# Successive edits to a minibinder against a Mesorhizobium nitric oxide synthase

The target is nitric oxide synthase from an unclassified Mesorhizobium, possibly a single domain of it.

Target sequence: MITVLYGTESGNSEVVADAVTEVLTSQGYEPRAIGMEAVDPAELGGLGRVVVISSTYGEGQLPETAQPFYDALVVTRPDLSSLQFFAFGLGDSSYETYNNGIEIMIDMLKELGARQIGVTGRHDAATGHSLSAIAVKWAMDQMTPVIA

Starting minibinder: MKFKLIIDDKGRHVPNISPEEEERIRAFLSEHAEEIVRQMVEQGADAEDLEEDEIKVTARPLRGHNAIYLRLEFPGKRFLAEKDGNGRIVVVRV

Every structure and every effect on binding described here is predicted by computation, not measured.

## Round 1: L80V and V90K

Editing the starting design, the first template, with L80V and V90K makes it rank far lower. Both positions lie on binder strands, where L80 rests against the target's A19 and S132, and V90 against its S130. The variant cannot be placed reliably on the target, so its contacts are unknown. Valine may be too short to replace leucine, or lysine may bring a charge that the snug site cannot accommodate. Neither edit is kept.

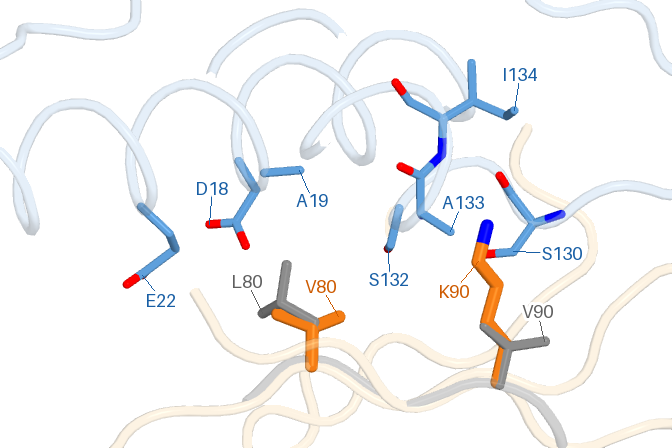
L80V and V90K, laid onto the earlier pose near target A19, S130 and S132, with old side chains in gray, new ones in orange and target residues in blue. In every panel, a dashed line is a polar contact in that particular model; a bond that most other predictions lack is treated as absent in the text.

## Round 2: I17L and H65S

With I17L and H65S, the modelled interface improves greatly. Both are in binder loops. Position 17 makes no lasting contact with the target as either residue, while H65 only grazes the target's S10, G11 and N12, and the smaller serine loses even that.

The gains appear elsewhere. Binder R60 acquires hydrogen bonds to the target's S132 and the backbone of its V15, and binder P61 settles against target D18 as binder Y69 moves off it. Removing a bulky histidine may let the neighbouring loop seat better, although the effects of the two edits cannot be separated. This variant becomes the template.

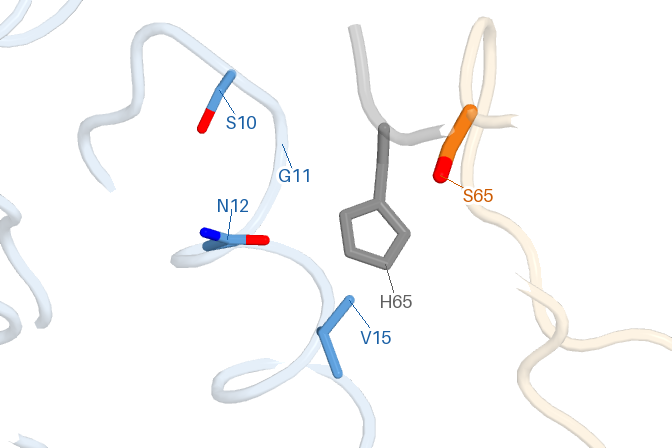
H65S, shown with target S10, G11, N12 and V15.

## Round 3: P61R and V92Q

Predicted affinity is much lower after P61R and V92Q. In the template, the binder's loop residue P61 touches target D18, and V92, on the fifth strand, lies against the target's helical A133 and V136. No dependable binding arrangement emerges for the variant. Glutamine would put a polar amide on a nonpolar patch, and arginine would remove proline's constraint on the loop, so either could be responsible. The template is unchanged.

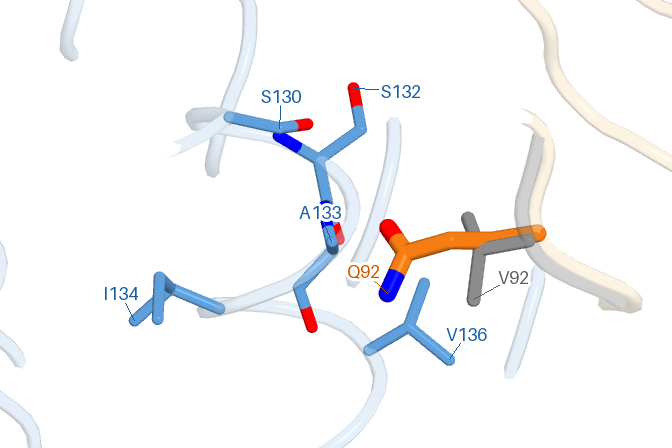
V92Q, laid onto the earlier pose near target S132, A133 and V136.

## Round 4: P61A and R71S

The pair P61A and R71S is predicted to diminish binding sharply. Alanine gives up proline's contact with target D18. On the binder's third strand, R71 forms a salt bridge with target E22, which the short, neutral serine only brushes. Binder R60 also loses its hydrogen bonds to target V15 and S132, and a new contact between binder V94 and target V23 does not compensate. The lost charge pairing is a plausible cause, though R71S is not tested alone. Both edits are discarded.

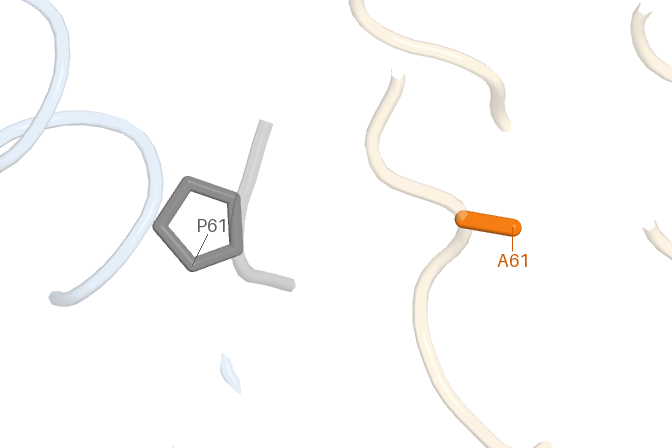
P61A, with the old binder laid onto the new pose and no target residue close enough to draw.

## Round 5: R60Q and L80E

R60Q with L80E ranks far worse than the template. The binder's R60 reaches from its loop to form a salt bridge with target D18, alongside its hydrogen bonds to V15 and S132. Glutamine can hydrogen-bond but has no charge. Meanwhile, glutamate replaces the leucine that covers target A19 and S132, bringing a negative charge near the acidic D18 and E22. The variant's position on the target is too uncertain to read, but both edits would be expected to weaken the charge match. Neither is retained.

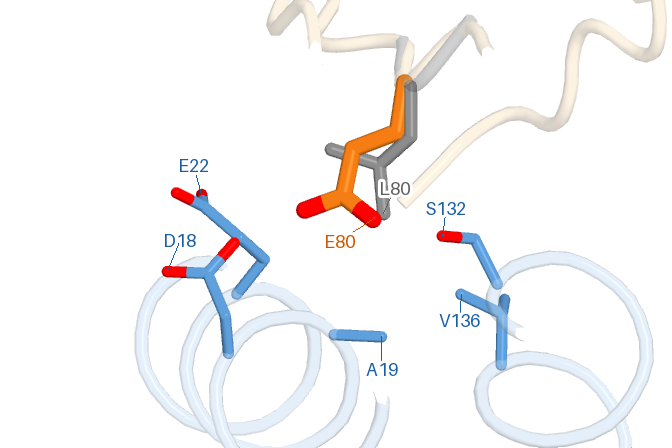
L80E, laid onto the earlier pose near target D18, A19, E22 and S132.

## Round 6: Y69F and D84L

The modelled interface deteriorates markedly with Y69F and D84L. Phenylalanine preserves the contact of the binder's loop residue Y69 with target V15 and adds one with L131. On the fourth strand, D84 touches target G128 and S130, whereas leucine keeps only S130.

Binder R71 lies closer against target E22, but R60 loses its hydrogen bonds to target V15 and S132, and binder P61 leaves D18. The modest local changes explain little by themselves; removing the polar groups may shift how the binder sits. The template stays.

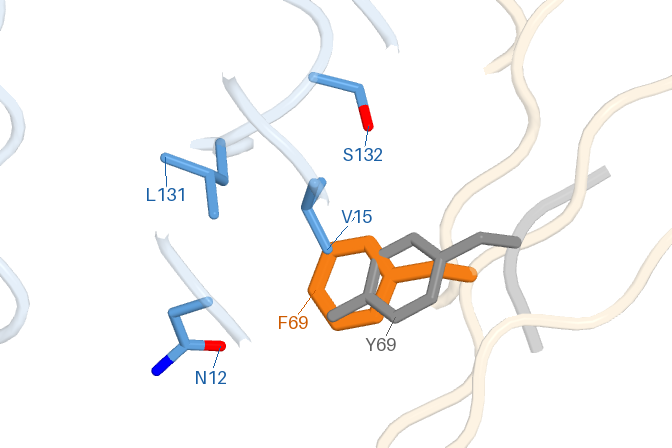
Y69F, shown with target N12, V15, L131 and S132.

## Round 7: E82L and V90R

Introducing E82L and V90R lowers predicted affinity substantially. E82, on the binder's fourth strand, hydrogen-bonds to the target's S130 and S132 and to the backbone of L131 and S132, where a loop runs into a helix. A carboxylate suits such a site because it can accept bonds from both serine hydroxyls and exposed backbone amides. Leucine can do neither, and arginine is far bulkier than the V90 that sits against target S130. The variant has no trustworthy docked structure and is dropped.

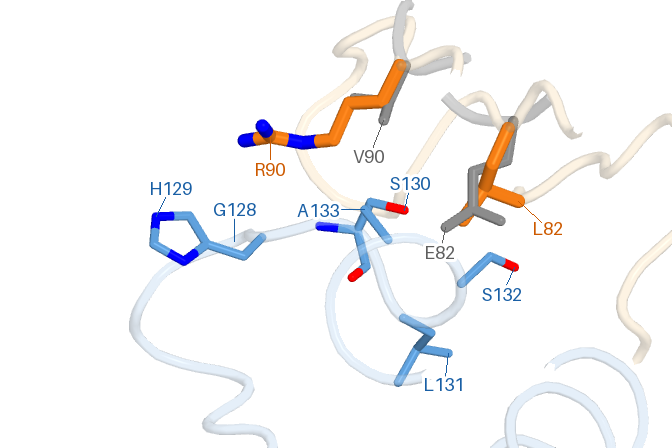
E82L and V90R, laid onto the earlier pose near target S130, L131, S132 and A133.

## Round 8: E82Y and V94L

A variant carrying E82Y and V94L ranks much lower. Tyrosine has a hydroxyl, but its large ring is unlikely to reproduce the hydrogen bonds of binder E82 around target S130 to S132. Leucine enlarges the binder's terminal V94, which touches target E22 and V136. The prediction settles on no clear binding mode, so crowding at position 94 cannot be distinguished from the loss of the glutamate. The edits are set aside.

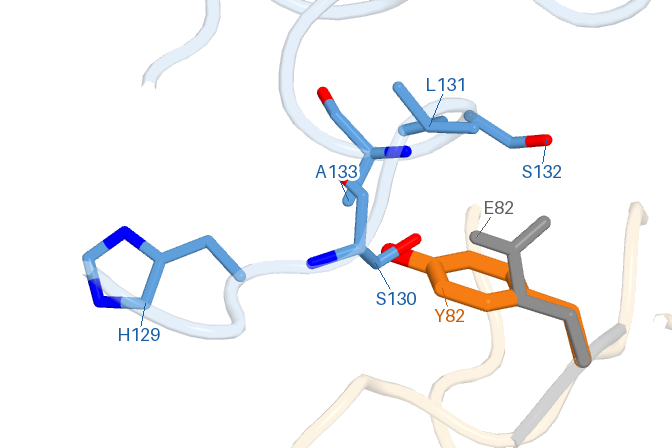
E82Y, laid onto the earlier pose near target S130, L131 and S132.

## Round 9: P61L and L62F

Together, P61L and L62F are predicted to boost binding. In this template, the binder's loop residue L62 has no persistent target contact, whereas phenylalanine lies across the target's helical E14, V15 and D18. Its broad ring can cover the valine and the nonpolar parts of the two acidic side chains.

Leucine at binder position 61 relinquishes proline's contact with D18, and binder N86 no longer lies against target G128. The ring is the likelier source of the gain, although a loop freed of proline may help to position it. The proline contact is evidently dispensable in this setting. Both edits enter the template.

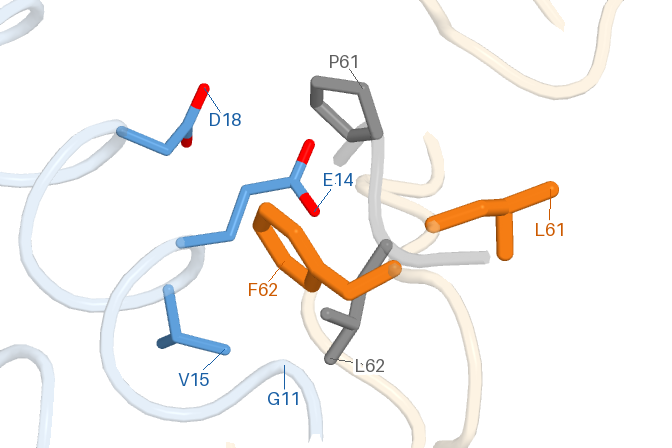
L62F and P61L, shown with target G11, E14, V15 and D18.

## Round 10: Q43N and P75A

Q43N and P75A leave predicted affinity essentially unchanged. Position 43 is in the binder's first helix and position 75 in a loop, and neither engages the target consistently before or after editing. That lack of contact fits the neutral outcome, and the template is retained.

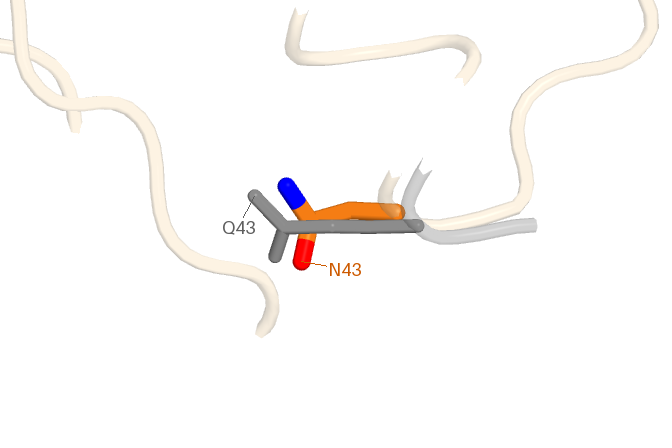
Q43N, with no target residue close enough to draw.

## Round 11: L5I and T58V

The design ranks about the same with L5I and T58V. These positions, on the binder's first and second strands, have no stable target contacts in either form. Elsewhere, binder K10 gains salt bridges to target D18 and E22, while binder L80 loses its contact with E22. Extra charge pairs thus need not improve the ranking, and the edits are not carried forward.

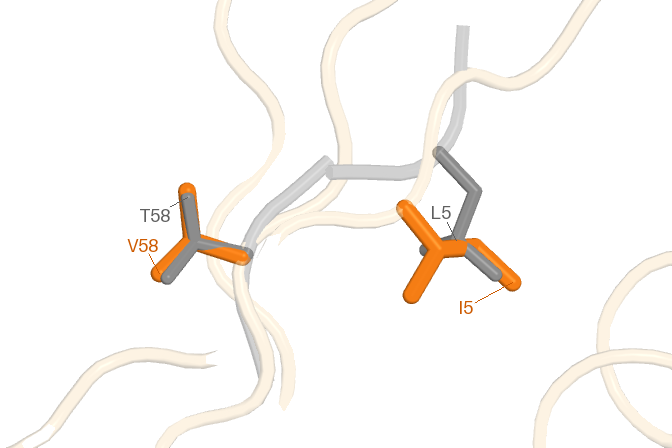
L5I and T58V, with no target residue close enough to draw.

## Round 12: Y69H and D84S

Y69H combined with D84S ranks far worse. Histidine still touches target V15 and serine still touches target S130, as the original binder residues do. However, binder R60 loses its hydrogen bond to target S132, and binder N86 exchanges its bond to the backbone of target T127 for a backbone-to-backbone bond with G128. As in round 6, editing these two positions keeps their main contacts yet disturbs others, suggesting that one or both help to orient the binder. The template stands.

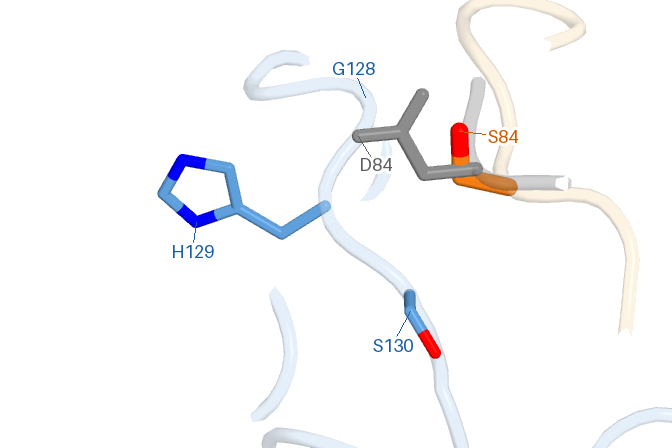
D84S, shown with target G128, H129 and S130.

## Round 13: F62R and D84T

A large drop in predicted affinity follows F62R and D84T. Arginine at binder position 62 hydrogen-bonds to target N12 and abandons the E14, V15 and D18 surface that phenylalanine covers, despite the acidic partners there. Threonine maintains aspartate's contact with target S130. Binder R60 loses its hydrogen bond to target S132, L80 parts from target E22, and E82 fits less closely against S132. Losing the ring probably matters, but every variant that replaces D84 has also fared poorly. Neither edit is adopted.

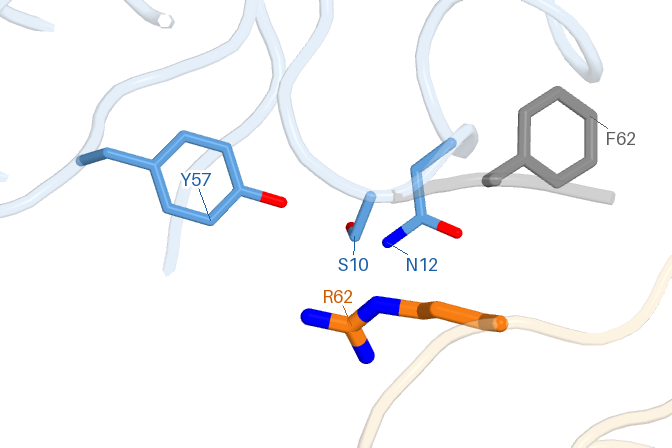
F62R, with the old binder laid onto the new pose, shown with target S10, N12 and Y57.

## Round 14: F62Y and E82P

With F62Y and E82P, the modelled interface deteriorates severely. Tyrosine adds only a hydroxyl to the binder ring that covers target E14, V15 and D18. Proline is more drastic, removing the carboxylate that holds target S130 to S132 and probably distorting the binder's strand. It is the stronger suspect, although no reliable complex is obtained to show this. The template is kept.

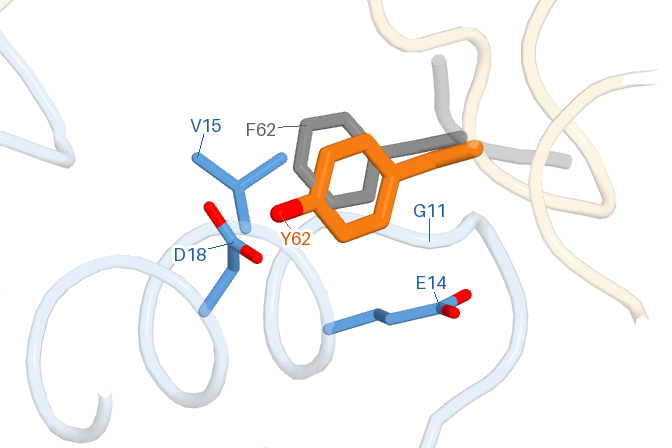
F62Y, laid onto the earlier pose near target G11, E14, V15 and D18.

## Round 15: F62Y and E82K

Pairing F62Y with E82K is predicted to diminish binding greatly. Lysine reverses the charge at binder position 82 and offers a hydrogen-bond donor where the target's L131 and S132 backbone amides need an acceptor. Again the binder cannot be positioned with confidence. All four replacements of E82 share this result, which implicates the glutamate and leaves the effect of F62Y unresolved. These edits are also discarded.

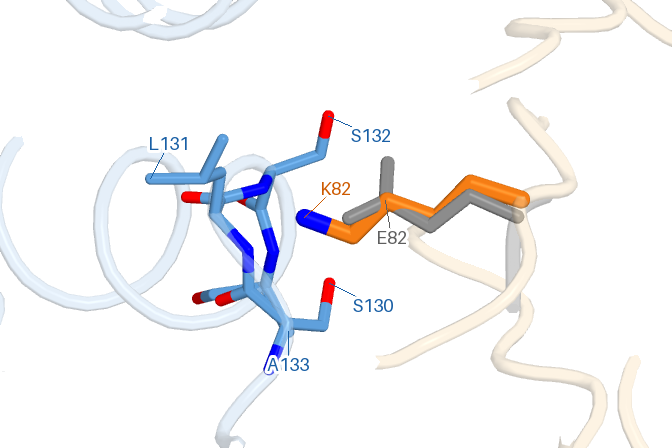
E82K, laid onto the earlier pose near target S130, L131, S132 and A133.

## The final design and what the target favors

The best design is the template from round 9, carrying I17L, P61L, L62F and H65S. It ranks far better than the start, and its interface is predicted with confidence.

Final sequence: MKFKLIIDDKGRHVPNLSPEEEERIRAFLSEHAEEIVRQMVEQGADAEDLEEDEIKVTARLFRGSNAIYLRLEFPGKRFLAEKDGNGRIVVVRV

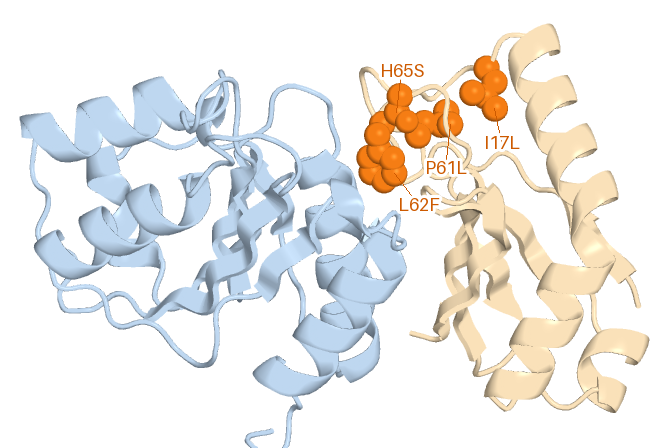
The whole final complex, with the target in pale blue, the binder in pale orange and side chains that differ from the start as orange spheres.

The predictions favor a binder that engages two neighbouring regions of the target, although paired edits make each individual preference an inference. Along the target helix bearing D18 and E22, they favor long, positive side chains: binder R60 pairs with D18, and R71 and R78 pair with E22. R60 also reaches target S132, a hydrogen bond lost in every lower-ranking variant whose contacts can be read. Beside these charges, phenylalanine at binder position 62 covers target E14, V15 and D18, tyrosine at 69 meets V15, and leucine at 80 lies against A19, E22 and S132. A small serine at 65 accompanies the largest gain.

In the target region from T127 to V136, the most consistent preference is for glutamate at binder position 82, accepting hydrogen bonds from S130 to S132. Binder G85 and N86 bond to the target backbone at G128 and T127, and D84 sits against S130. Compact valines at binder positions 90, 92 and 94 cover target S130, A133, V136 and V23.

The predictions argue against replacing E82, neutralizing R60 or R71, shortening or charging L80, and putting long polar side chains at 90 or 92. They also disfavor exchanging F62 for arginine, or altering Y69 and D84 together, even when their immediate contacts appear to survive.